Client: The target is an archaeal 4Fe-4S domain-containing protein: MAIAAKTAPKAKGEDSVEIAVVDNKDKDKVAKVMHEIGAITKDERWHRDAVNVEQADFILLLGIKRSDVLGANCGACGFPTCEKMLSARSKDTTFPGPFCAFKLIDLGIAAGSAAKTASILNLDNRIMFRVGVAAKQLNLINADYILGIPVSATEKNPFFDRTKELYEQHLDQS

The starting minibinder is: GFEELSDDDKEEYALAYIAMAAKYLDDNPDTNSDEAQATIQRMIDRLLSMHDKLAEDSYEVKWRAVKMILRLRRLQ

In silico complex, binder last:
């Protein structure tokens, strides 16, 4: 997974994608923060995704920094120059932007390459932005835009049937 | 009260309260006393109430409130 993310095509051949592996207590902290956000916001999607994290063996985190730019002044991000993009004040949201469009594309390609590698190895996985938001609050990776891929090895559910047993278990918790 | 404020004034008040909570934590690095814990709980309760009463589209202020609530709960 990490090697696949590192070998993914990148603009200018620069590797600005940050990668971290999270397991054990740090993985449990991610799920706890996700449940806390879900409770505060009254948004069940945080709880649904947190259940996937609780059942994962590990999380692969992938991210980019807001400072990561090609420097080409190409305008693809919607700003006329990289300087104007970098100086723009973003709103304080889950991942405060703006970001270089090509660096975001690099991140997406890296995440897809990692997820494909996991799927080839029969590892259940999903790319999740809410995992990345929680990881940012916990400072688990030196990045500003973060995606998380929880990964589990299960012989019972070799293909994407992630929710039957696990959703039922979570409904019994108060 | 807070409910009677305009949407813009609710945001301004909530941002000021979040800043005050951050300053309290900066000024009080040891939060183990009963008095500090009572203050932290009052701030959490107030932030939850304001979060629920802010306009639906007050995305930034709501998110800042969520982050401060998470920070305060870590100290309990």
């Amino acid at each position: 997974m990490a090697i696949a993310a590192k070998t993914a095509p990148k603009a200018k051949g620069e590797d600005s994608v940050e990668i971290a592996v999270v397991d054990n207590k740090d993985k449990d902290k991610v799920a706890k923060v996700m449940h806390e956000i879900g409770a505060i916001t009254k948004d069940e999607r945080w709880h649904r995704d947190a259940v996937n994290v609780e059942q994962a063996d590990f999380i692969l985190l992938l991210g980019i920094k807001r400072s990561d730019v090609l420097g080409a002044n190409c305008g693809a991000c919607g700003f006329p120059t990289c300087e104007k993009m970098l100086s723009a004040r973003s709103k304080d949201t889950t991942f405060p932007g703006p970001f270089c469009a090509f660096k975001l594309i690099d991140l997406g390609i890296a995440a897809g390459s990692a997820a494909k590698t996991a799927s080839i190895l029969n590892l259940d996985n999903r790319i999740m932005f809410r995992v990345g938001v929680a990881a940012k609050q916990l400072n688990l990776i030196n990045a500003d835009y973060i995606l998380g891929i929880p990964v589990s090895a299960t012989e019972k559910n070799p293909f994407f049937d992630r929710t039957k047993e696990l959703y039922e278990q979570h409904l019994d918790q108060s | 009260g807070f409910e009677e404020l305009s949407d813009d004034d609710k945001e301004e008040y909530a941002l000021a309260y979040i800043a005050m909570a951050a300053k309290y934590l900066d000024d009080n690095p040891d939060t183990n006393s009963d008095e500090a814990q009572a203050t932290i709980q009052r701030m959490i309760d107030r932030l939850l109430s304001m979060h629920d009463k802010l306009a639906e589209d007050s995305y930034e202020v709501k998110w800042r409130a969520v982050k401060m609530i998470l920070r305060l709960r870590r100290l309990q």

All structures and binding effects here are computed, not measured.

In the binder, Trp63 contacts target Ile37, Thr93, Thr94 and Val133, while Arg74 grazes Gln137 and Leu138. Is Trp63His with Arg74Ala predicted to bind worse?

Consultant: Yes, worse, with no reliable binding pose. Histidine probably cannot fill the large ring's place, though Arg74Ala may contribute.

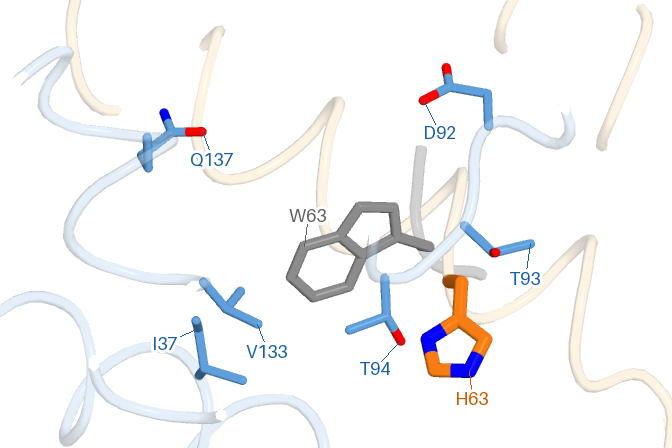
Trp63His near target Ile37, Thr93, Thr94 and Val133, with old side chains gray, new ones orange and target residues blue. Here and below, any dashes link polar atoms that lie close in one sampled model; the text counts only contacts that most of the models share.

Client: Binder Tyr17 has no steady target contact, and Arg73 brushes target Glu36 and Ile40. Is Tyr17Phe with Arg73His an upgrade?

Consultant: Yes, a predicted upgrade, and it becomes the baseline. Phe17 makes no lasting contact and His73 only skims Glu36, so the contacts don't explain the gain.

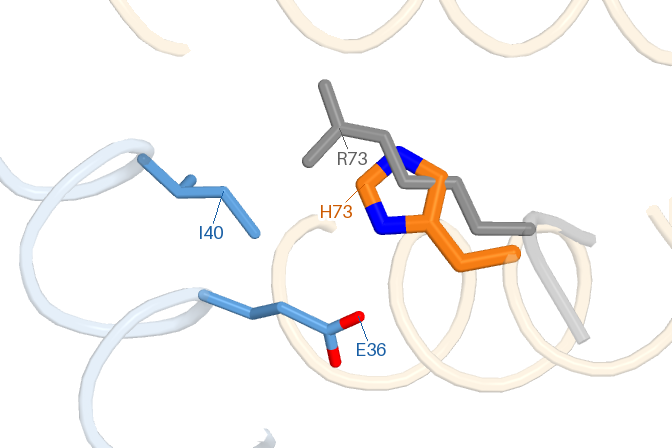
Arg73His beside target Glu36 and Ile40.

Client: Binder Glu60 forms a salt bridge with target Arg89; Arg64 and Lys67 each form one with Asp92. Is the Glu60Gln, Arg64Thr, Lys67Phe mutant worth synthesizing for tighter binding?

Consultant: No, it is predicted to bind worse. Phe67 gains packing on target Thr94 and Val133, but those salt bridges vanish, as does Trp63's hydrogen bond to the Thr93 backbone. Added packing apparently cannot repay the lost polar contacts.

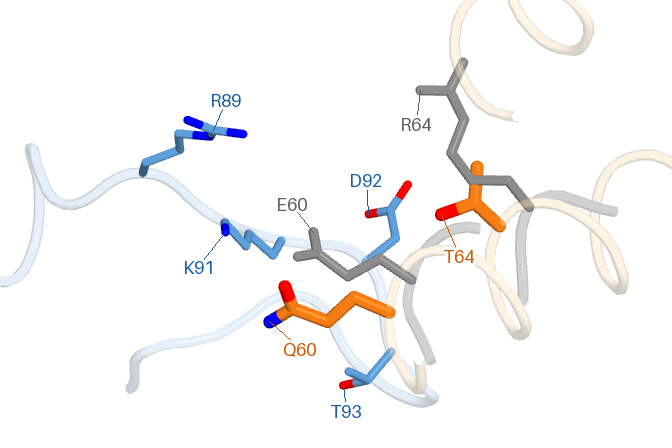
Glu60Gln and Arg64Thr near target Arg89, Lys91, Asp92 and Thr93.

Client: Besides Glu60 pairing with target Arg89, binder Leu48 touches Ile40, and Leu70 touches Val33, Glu36 and Ile37. Do Leu48Ala, Glu60Tyr and Leu70Lys improve or spoil binding?

Consultant: They spoil it badly in the prediction, leaving no convincing pose. A charge on that largely hydrophobic target helix is a plausible cause, but the substitutions can't be separated.

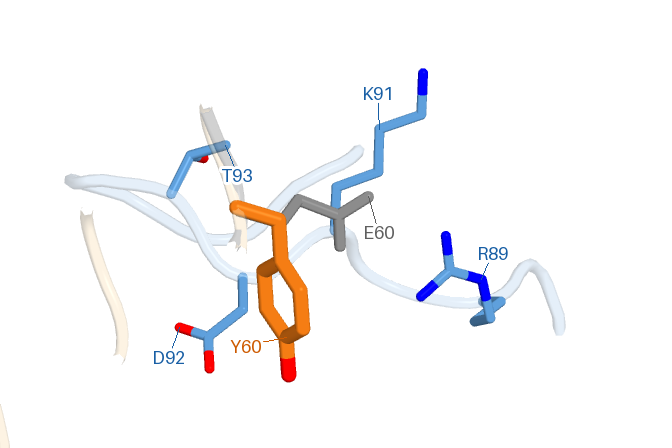
Glu60Tyr, overlaid on the baseline pose, near target Arg89 and Asp92.

Client: With those same leucines, binder Val66 covers target Ile37 and Ile40. Are Leu48Asn, Val66Ile and Leu70Arg predicted to strengthen or weaken binding?

Consultant: Weaken it. Arg70 gains a salt bridge with target Glu36, but it and Ile66 both lose Ile37, and Asn48 hardly reaches Ile40. Hydrophobic coverage seems to matter more here than a new charge pair.

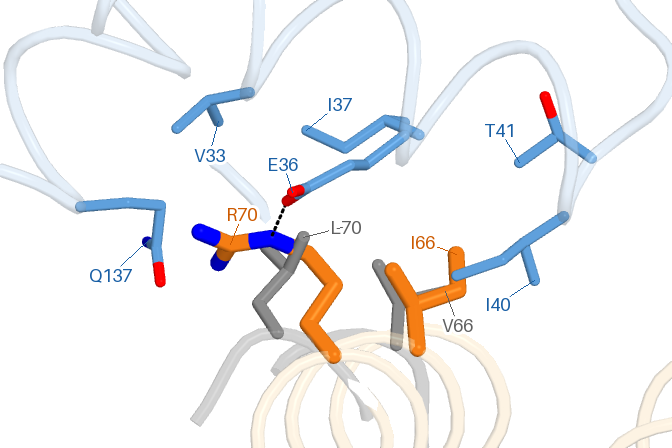
Leu70Arg and Val66Ile near target Val33, Glu36, Ile37 and Ile40.

Client: Binder Ile69 rests on target Ile40, Leu70 on Val33, Glu36 and Ile37, and Arg74 grazes Gln137. Are Ile69Arg, Leu70Val and Arg74Tyr expected to increase affinity?

Consultant: No, a large decrease is expected, with no dependable pose. Arginine may suit Ile40 poorly, and valine may be too short to replace leucine.

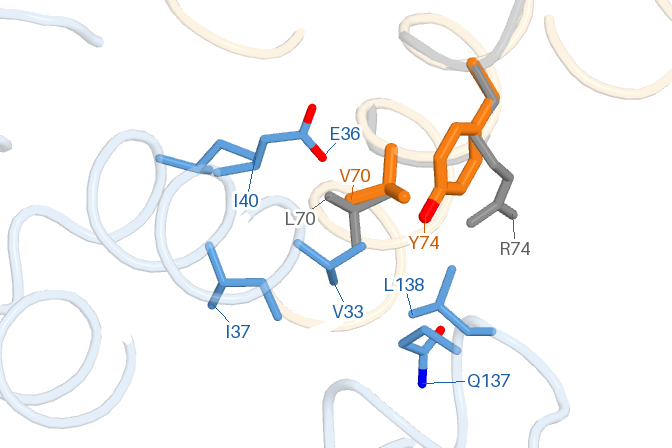
Leu70Val and Arg74Tyr, overlaid on the baseline pose, near target Val33, Ile37 and Gln137.

Client: Binder Thr39 has no steady contact, Val66 meets target Ile37 and Ile40, and His73 skims Glu36. Does the Thr39Val, Val66Leu, His73Tyr mutant bind worse?

Consultant: No, it is predicted to bind better and becomes the baseline. Leu66 keeps both isoleucines, Tyr73 packs against Glu36, and Val39 stays off the interface. The larger side chains may fit the target helix more snugly, although Leu48 loses Ile40 and Trp63 loses Ile37.

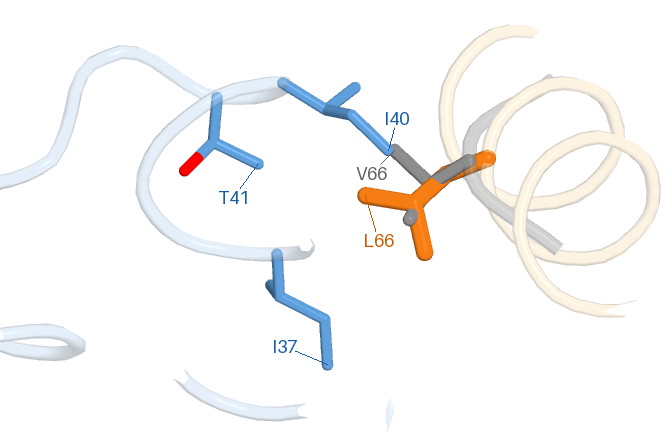
Val66Leu near target Ile37, Ile40 and Thr41.

Client: Binder His51 touches target Ile40, and Arg64 pairs with Asp92 while lying near the like-charged Arg89. Is His51Phe with Arg64Lys an upgrade?

Consultant: No, a predicted sideways move, so the baseline stays. Phe51 adds target Thr41; Lys64 avoids Arg89 but touches Asp92 without a salt bridge. Gains and losses may cancel.

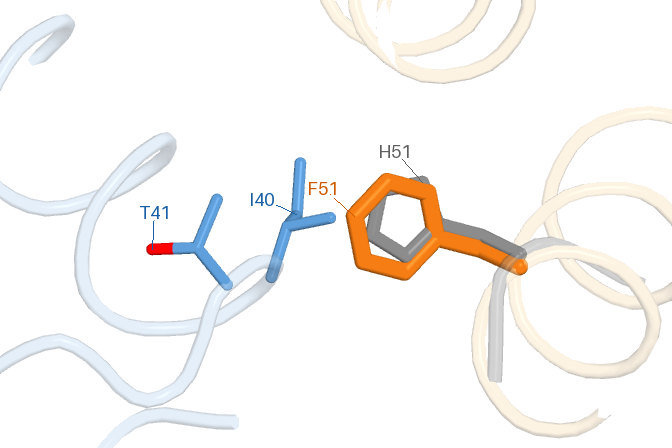
His51Phe beside target Ile40 and Thr41.

Client: Binder Glu60 still pairs with target Arg89, and Arg64 and Lys67 with Asp92. Is Glu60Ala, Arg64Asp, Lys67Arg worth making?

Consultant: Probably not; predicted binding looks unchanged. The salt bridges go, but Arg67 hydrogen-bonds to the backbone of target Asp92 and Thr93, and also to Gln137. That may compensate, so those charge pairs seem replaceable.

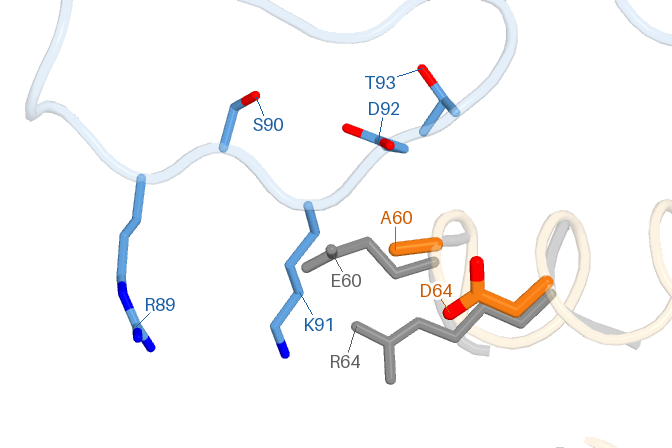
Glu60Ala and Arg64Asp near target Arg89, Lys91 and Asp92.

Client: What about Glu60Met, Lys67Gln and Ile69Val, where the binder currently meets target Arg89, Asp92 and Ile40, respectively? Do they help or hurt?

Consultant: They are predicted to hurt. Val69 keeps Ile40, but Met60 offers only packing and Gln67 just brushes Gln137. Here, seemingly, nothing replaces the lost salt bridges.

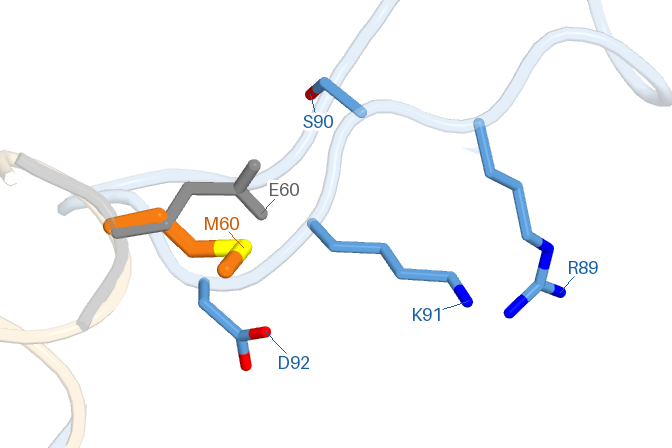
Glu60Met near target Arg89, Lys91 and Asp92.

Client: Binder Phe17 and Ala55 lack steady contacts, while Arg64 pairs with target Asp92 near Arg89. Do Phe17Tyr, Ala55Ser and Arg64Lys strengthen or weaken binding?

Consultant: They are predicted to strengthen it, giving a new baseline. Tyr17 and Ser55 stay off the target, and Lys64 packs on Asp92. Binder Leu48, Tyr59 and Trp63 pick up target Ile40, Thr93 and Trp46, respectively. Less repulsion from Arg89 may help, but Arg64Lys brought no gain alongside His51Phe, so the credit is uncertain.

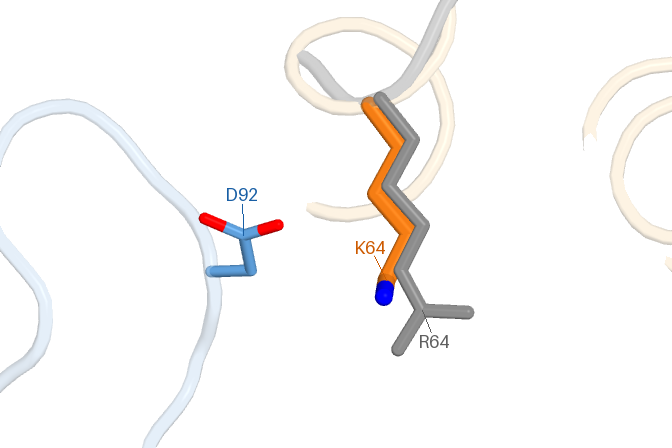
Arg64Lys beside target Asp92.

Client: Binder Leu48 touches target Ile40, Leu70 touches Val33, Ile37 and Gln137, and Arg74 now pairs with Glu36. Should Leu48Met, Leu70Lys and Arg74Leu increase affinity?

Consultant: No, a steep decrease is expected, and no trustworthy pose emerges. Lysine again lands on hydrophobic surface, though removing the Glu36 partner could also matter.

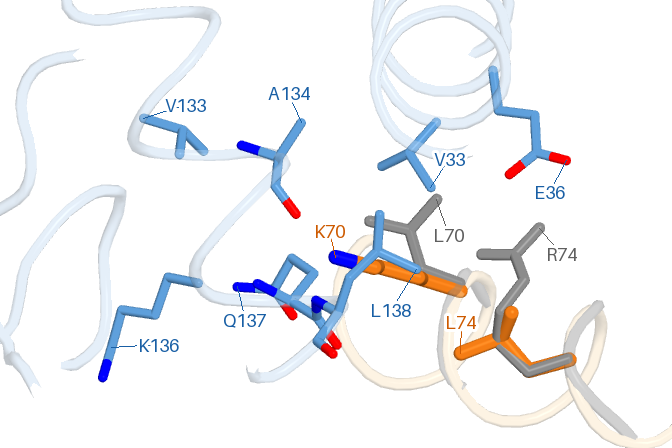
Leu70Lys and Arg74Leu, overlaid on the baseline pose, near target Val33, Glu36 and Gln137.

Client: Binder Glu60 and Lys67 hold target Arg89 and Asp92, and Leu70 covers Val33 and Ile37. Does the Glu60Ala, Lys67Arg, Leu70Asp mutant bind worse?

Consultant: Yes, far worse in the prediction, without a credible pose. The first two substitutions were tolerated earlier alongside Arg64Asp, so suspicion falls on Asp70, a negative charge near hydrophobic residues and target Glu36.

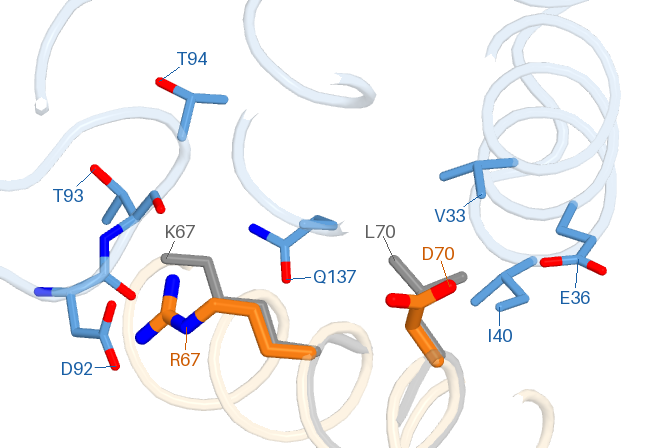
Leu70Asp and Lys67Arg, overlaid on the baseline pose, near target Val33, Glu36 and Asp92.

Client: Binder Asp52 pairs with target Lys42, and Glu60 with Arg89. Is Asp52Glu with Glu60Arg an upgrade?

Consultant: No, a large predicted downgrade. Glu52 keeps its salt bridge, while Arg60 hydrogen-bonds to target Ser90 but loses the Arg89 pairing. A positive charge beside Arg89 and Lys91 is the likelier problem.

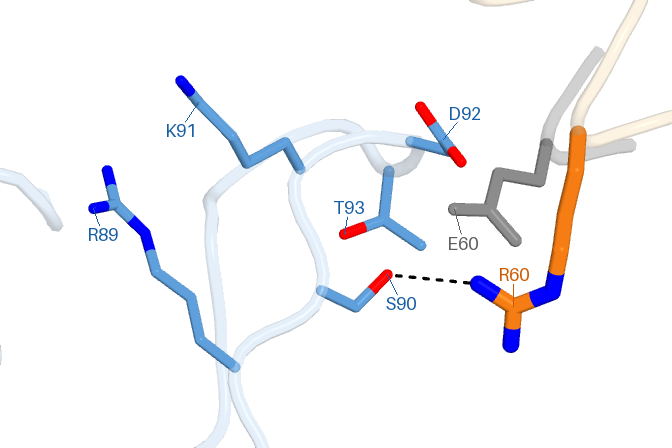
Glu60Arg near target Arg89, Ser90 and Lys91.

Client: Binder Lys64 touches target Asp92, Leu66 touches Ile37 and Ile40, and Tyr73 touches Glu36. Is Lys64Arg, Leu66Gln, Tyr73Phe worth synthesizing?

Consultant: No, it is predicted to bind much worse. Arg64 and Phe73 keep those contacts, but Gln66 loses Ile37, and Glu60's salt bridge disappears. Polar glutamine probably suits the isoleucines poorly.

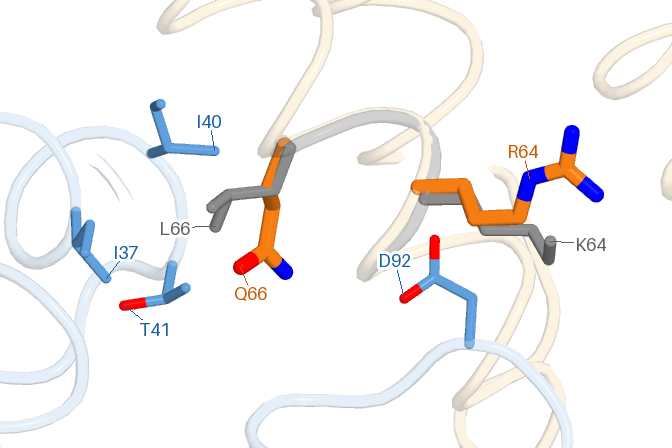
Leu66Gln and Lys64Arg near target Ile37, Ile40 and Asp92.

Client: Which design is best overall, and what does this target want?

Consultant: The best carries Thr39Val, Ala55Ser, Arg64Lys, Val66Leu and Arg73Tyr relative to the start, and is predicted to bind far better: GFEELSDDDKEEYALAYIAMAAKYLDDNPDTNSDEAQAVIQRMIDRLLSMHDKLSEDSYEVKWKALKMILRLYRLQ

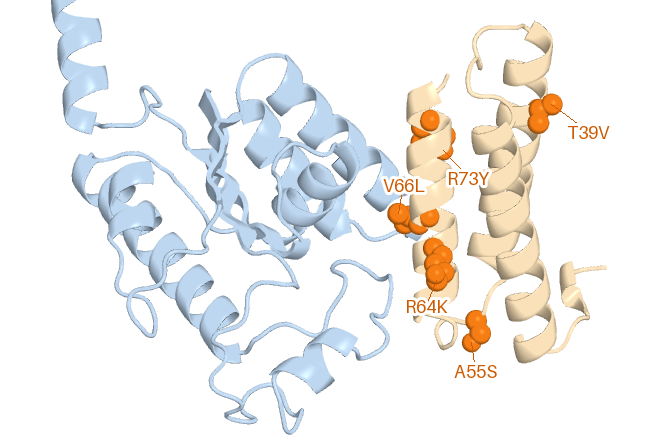
The final complex, target pale blue and binder pale orange, with side chains that differ from the start as orange spheres.

Consultant: The predictions favor hydrophobic cover for target Val33, Ile37 and Ile40, chiefly from binder Leu66 and Leu70, supported by Leu48, His51 and Ile69. They favor a large aromatic, Trp63, against target Trp46, Thr93, Thr94 and Val133.

Around that core, binder Asp52 and Glu60 complement target Lys42 and Arg89, while Tyr73 and Arg74 meet Glu36. Position 67 seems to need lysine or arginine to hold the Asp92 loop, with Lys64 packing alongside.

Avoid charged or polar residues at binder positions 66 and 70, a positive charge at 60, and smaller side chains at 63 or 70. Every mutant replacing Leu70 has weaker predicted binding, but substitutions always came in groups, so each position's role remains an inference.